Interviewer: What is the target?

Designer: A hydrophobin from the fungus Hymenoscyphus, possibly just one domain of it. The binder is an antibody Fv.

Interviewer: The target sequence is: MKPIVILTFGIAVVNAQLGRGWCNGGTAGNGGCEANGGHTYCCRQESRPGFRTERLIRTSSQNAAGGTTCWVENIQGQIQCAA

The starting Fv, numbered sequentially along each chain, is: VH: EVKLVESGGGLVQPGGSLKLSCAASGITFSKYGMSWVRQTPEKRLEWVAYINSDGSRTYYPDTVKGRFTISRDNAKNSLYLQMSSLRSEDTAMYYCARLSVRESSGLLFDVWGAGTTVTVSS VL: DIQMTQSPSSLSASLGGKVTITCKASQDIDKNVAWYQHKPGKGPRLLIQYASTLEPDIPSRFTGSGSGRDYSFSISNLEPEDIAIYYCLQNNDWYTFGGGTQLEIK

Where is the site?

Designer: It spans the target's strand residues R44, T69, W71, I75 and Q76 and loop residues R48, P49, E73 and N74. All the structures and binding changes here come from a computer model judging predicted interfaces, and none is measured.

Interviewer: With the starting design as the reference, what about VH S104->N with VL W94->Y?

Designer: VH S104 hydrogen-bonds to the backbone of target W71. VL W94 lies against target N74 and I75, with a backbone hydrogen bond to N74. The mutant is a much poorer predicted binder. The model cannot place it reliably, and neither swap can be singled out.

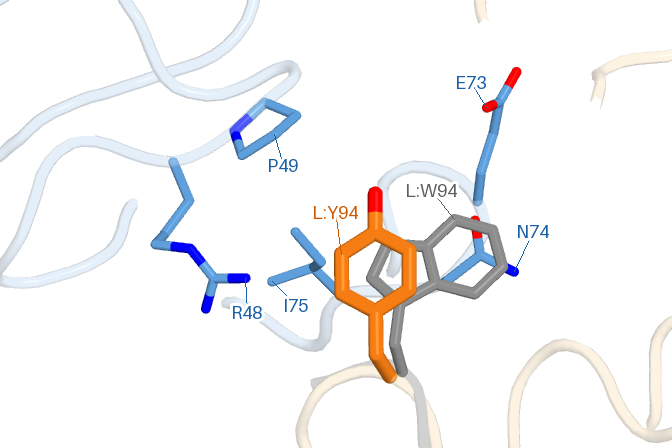
VL W94->Y near target N74 and I75, with the old side chain gray, the new one orange and target residues blue. Only one of the repeated predictions is pictured each time, with dashes for its possible hydrogen bonds; only those that persist from model to model count as bonds in the text.

Interviewer: And VL N91->Q?

Designer: VL N91, in CDR-L3, only grazes target W71. This is a far poorer predicted binder, with no dependable pose. So light a contact doesn't explain that, though the longer amide might disturb the loop.

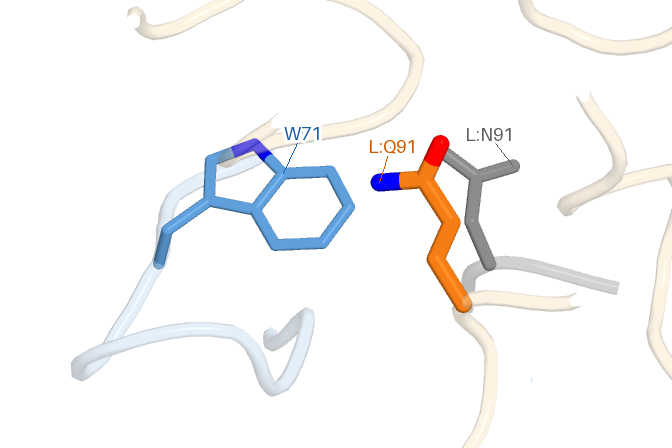
VL N91->Q beside target W71.

Interviewer: What happens with VH Y50->R plus VL N32->D?

Designer: VH Y50 brushes target E73 and N74, while VL N32 rests on target W71 and hydrogen-bonds to Q76. Together the swaps give a much poorer predicted binder whose placement is uncertain. Aspartate lacks asparagine's side-chain hydrogen-bond donor, but the arginine could equally be responsible.

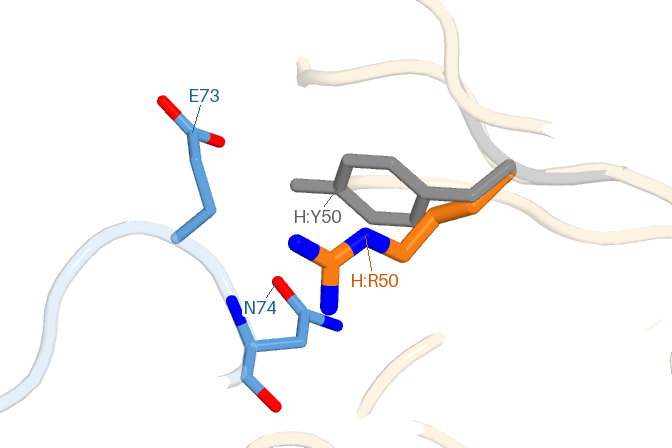
VH Y50->R overlaid on the reference pose, near target E73 and N74.

Interviewer: How about VH R57->Y with VH S105->P?

Designer: VH R57 forms a salt bridge with target E73, and VH S105 just reaches target W71. The result is a far poorer predicted binder, without a trustworthy pose. One swap removes a charge and the other constrains the CDR-H3 backbone, and their effects can't be separated here.

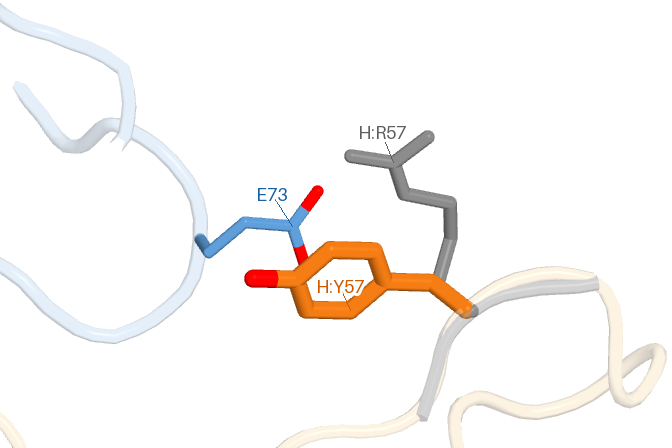
VH R57->Y overlaid on the reference pose, near target E73.

Interviewer: Suppose we combine VH S104->N, VH L107->S and VL N92->K?

Designer: VH S104 has its bond to target W71, and VH L107 skims target N74. VL N92 hydrogen-bonds to target R44 and Q76, and also pairs backbone to backbone with Q76. This mutant is a better predicted binder and becomes the reference. VL K92 keeps only the backbone pairing, which needs no particular side chain, and VH N104 and S107 make only slight contact. Elsewhere, VH Y50 gains a hydrogen bond to target E73. That may help offset the lost bonds, but no single swap can take credit.

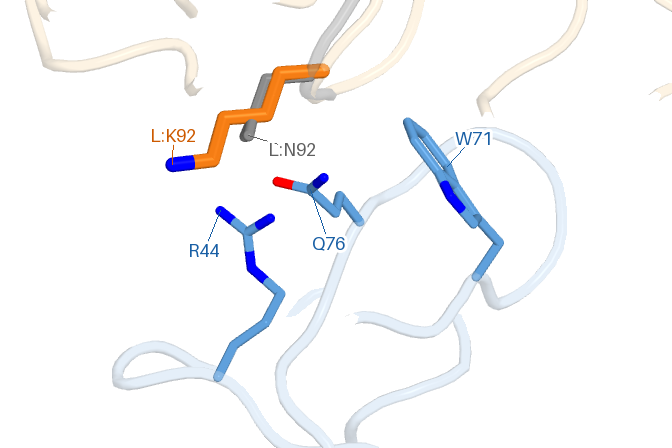
VL N92->K with target R44, W71 and Q76.

Interviewer: What does VL W94->R do?

Designer: In this reference, VL W94 sits against target E73, N74 and I75 and keeps its backbone bond to N74. Arginine makes it a much poorer predicted binder, with no settled pose. A flexible, charged chain probably cannot replace the ring's broad packing surface.

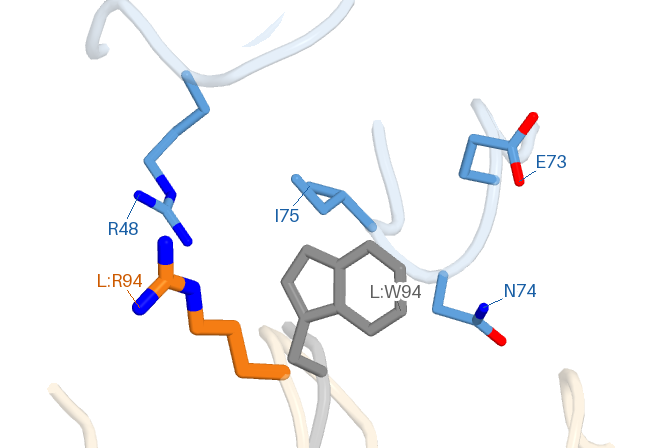
VL W94->R overlaid on the reference pose, among target R48, E73, N74 and I75.

Interviewer: And VL N32->T together with VL D93->W?

Designer: VL N32 contacts target W71 and Q76. VL D93 forms salt bridges with target R44 and R48 and leans on I75, though the like-charged target E46 is close. The pair yields a far poorer predicted binder that the model cannot position reliably. Tryptophan can't form those salt bridges and threonine may not reach Q76, so either could contribute.

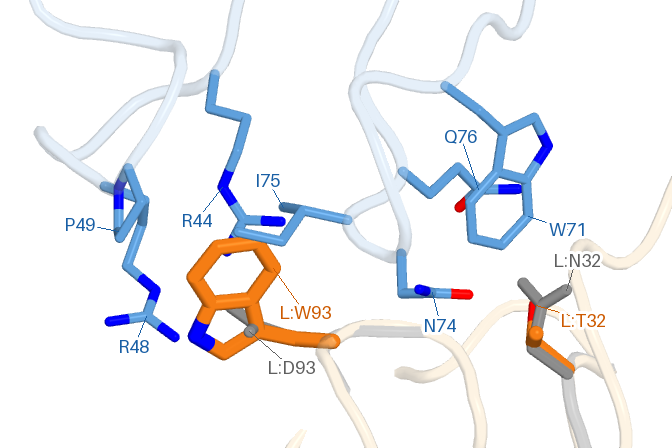
VL D93->W and N32->T overlaid on the reference pose, near target R44, R48, W71 and Q76.

Interviewer: What about VL D30->N?

Designer: VL D30, in CDR-L1, hydrogen-bonds to target Q76. The mutant is about as good a predicted binder as the reference, which stays. Asparagine keeps the bond, suggesting that the charge matters little here.

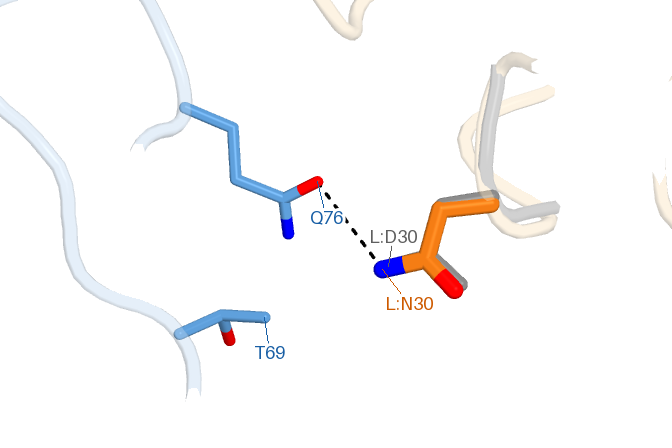
VL D30->N near target T69 and Q76.

Interviewer: How does VH E103->D with VL W94->Y fare?

Designer: VH E103 has no lasting target contact, and VL W94 covers target E73, N74 and I75. This is a better predicted binder, so both swaps enter the reference. VL Y94 retains the backbone bond and the packing on N74 and I75, while VH D103 still makes no steady contact. VH Y50 now rests on target N74, and VH Y59 moves from target E73 to P49. The smaller ring may let its neighbors settle, but its effect isn't isolated. The same swap was in an earlier, much poorer predicted binder, so the surrounding sequence seems to matter.

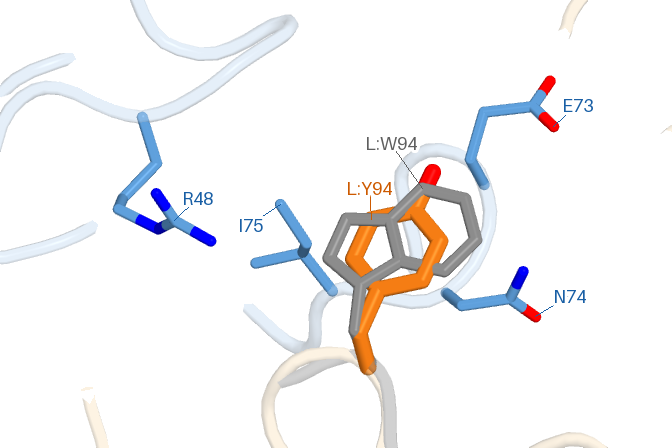
VL W94->Y among target R48, E73, N74 and I75.

Interviewer: What of VH S107->L with VL Y94->L?

Designer: VH S107 lightly touches target N74, and VL Y94 lies along N74 and I75. Out comes a much poorer predicted binder, with no convincing pose. Leucine at VH 107 was present in the starting design, so I suspect the loss of the aromatic ring, though the pairing leaves that unproven.

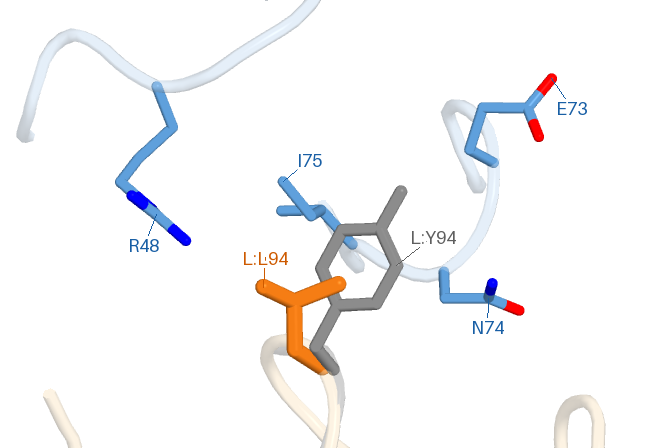
VL Y94->L overlaid on the reference pose, near target N74 and I75.

Interviewer: And VH Y50->R, Y59->R and N104->H together?

Designer: VH Y50 hydrogen-bonds to target E73 and rests on N74, VH Y59 meets target P49, and VH N104 grazes target N63, T69 and W71. The mutant is a far poorer predicted binder, and its pose is unresolved. Losing two packing rings and adding positive charge near target R48 could both hurt, but I can't divide the blame among the three swaps.

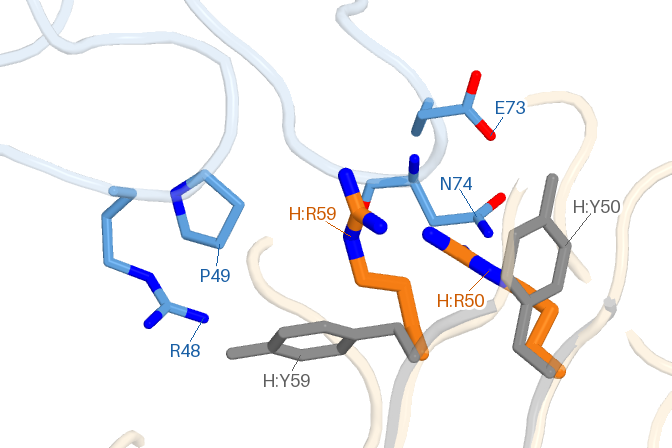
VH Y50->R and Y59->R overlaid on the reference pose, near target R48, P49, E73 and N74.

Interviewer: What happens with VL D93->R?

Designer: VL D93 still bridges target R44 and R48 and touches I75. Reversing its charge gives a much poorer predicted binder with no reliable placement. Attraction to the two arginines presumably turns into repulsion.

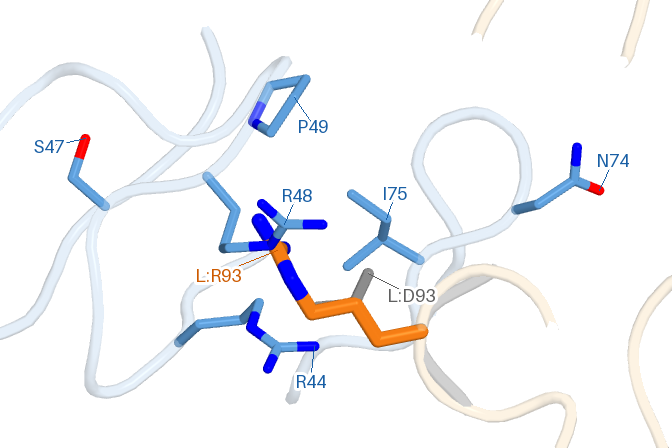
VL D93->R overlaid on the reference pose, near target R44, R48 and I75.

Interviewer: And VL D93->Q?

Designer: This replaces the same salt-bridging aspartate with a neutral amide. It too is a far poorer predicted binder, lacking a dependable pose. Polarity alone seems insufficient, so the position probably needs the negative charge, and perhaps the short side chain.

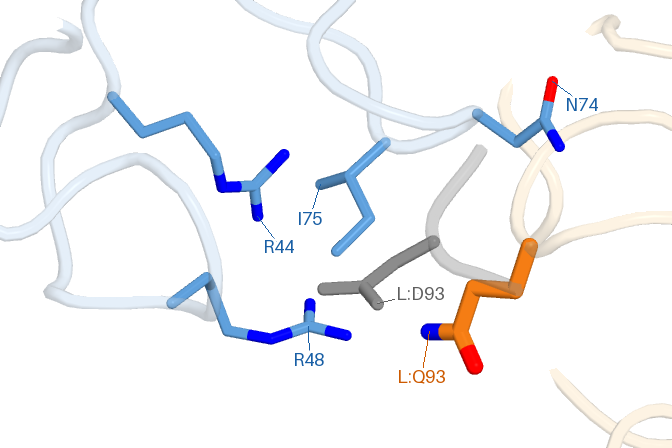
VL D93->Q with target R44, R48, N74 and I75.

Interviewer: How about VH Y50->D?

Designer: VH Y50 has its hydrogen bond to target E73 and its ring against N74. The swap produces a much poorer predicted binder. VH D50 hydrogen-bonds to N74 but loses the ring's packing and the E73 bond. VH Y59 leaves target P49 to bond with and lean on E73, and VL Y95 stops packing against N74. The tyrosine likely supports this whole cluster, and an acid near E73 may also be repelled.

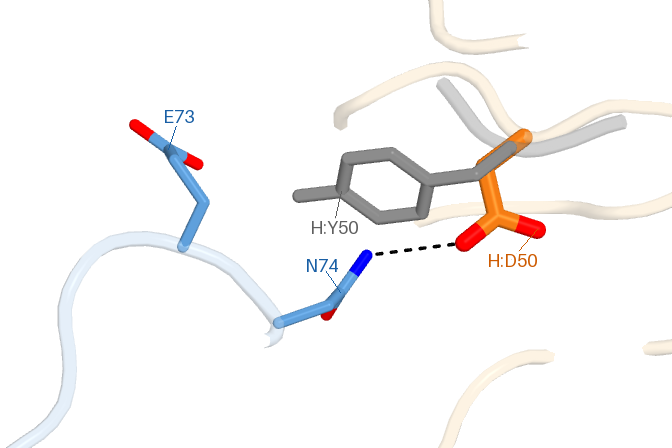
VH Y50->D near target E73 and N74.

Interviewer: What about VH R57->Y alone?

Designer: VH R57 lies against target E73 and forms a salt bridge with it. This mutant is a better predicted binder and becomes the reference. Tyrosine keeps the packing without the salt bridge, so a ring may suit this spot better than a flexible charge. That casts suspicion on VH S105->P in the earlier pairing, although the reference has changed since then.

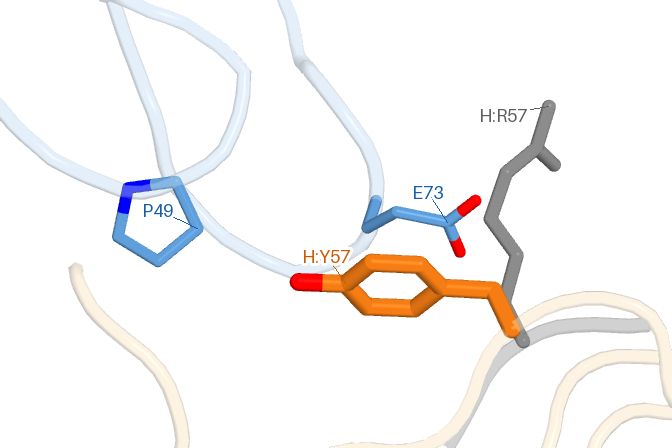
VH R57->Y near target P49 and E73.

Interviewer: Which design is best overall?

Designer: That last mutant, a far better predicted binder than the start, with a confidently modelled interface. It carries VH R57->Y, E103->D, S104->N and L107->S, plus VL N92->K and W94->Y.

Its sequence is: VH: EVKLVESGGGLVQPGGSLKLSCAASGITFSKYGMSWVRQTPEKRLEWVAYINSDGSYTYYPDTVKGRFTISRDNAKNSLYLQMSSLRSEDTAMYYCARLSVRDNSGSLFDVWGAGTTVTVSS VL: DIQMTQSPSSLSASLGGKVTITCKASQDIDKNVAWYQHKPGKGPRLLIQYASTLEPDIPSRFTGSGSGRDYSFSISNLEPEDIAIYYCLQNKDYYTFGGGTQLEIK

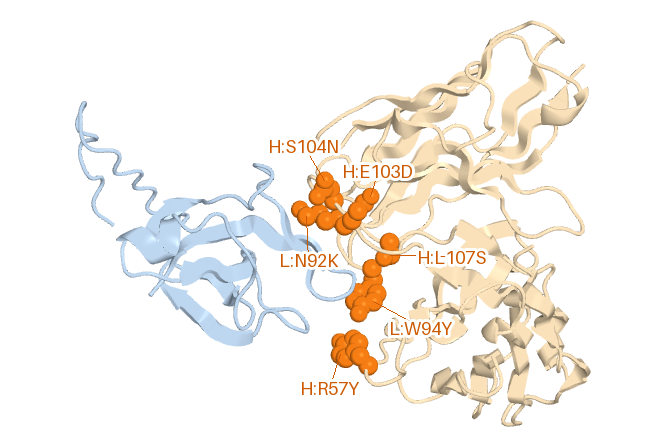
The final complex, with the target pale blue, the binder pale orange and side chains that differ from the start as orange spheres.

Interviewer: So what does this target want from a binder?

Designer: The predictions favor aspartate at VL 93, facing target R44 and R48, and aromatic rings around target E73, N74 and I75, here tyrosines at VH 50 and 57 and VL 94 and 95. VH Y59 meets target R48 and P49, while the unchanged VH R102 contacts target W71, E73 and N74. Target Q76 takes hydrogen bonds from VL N32, from aspartate or asparagine at VL 30, and from the backbone of VL 92.

They disfavor removing the acid at VL 93, lengthening VL N91, and putting charged side chains in place of the rings at VH 50 or VL 94. At VH 57, they favor a ring packed against target E73 over a salt bridge to it.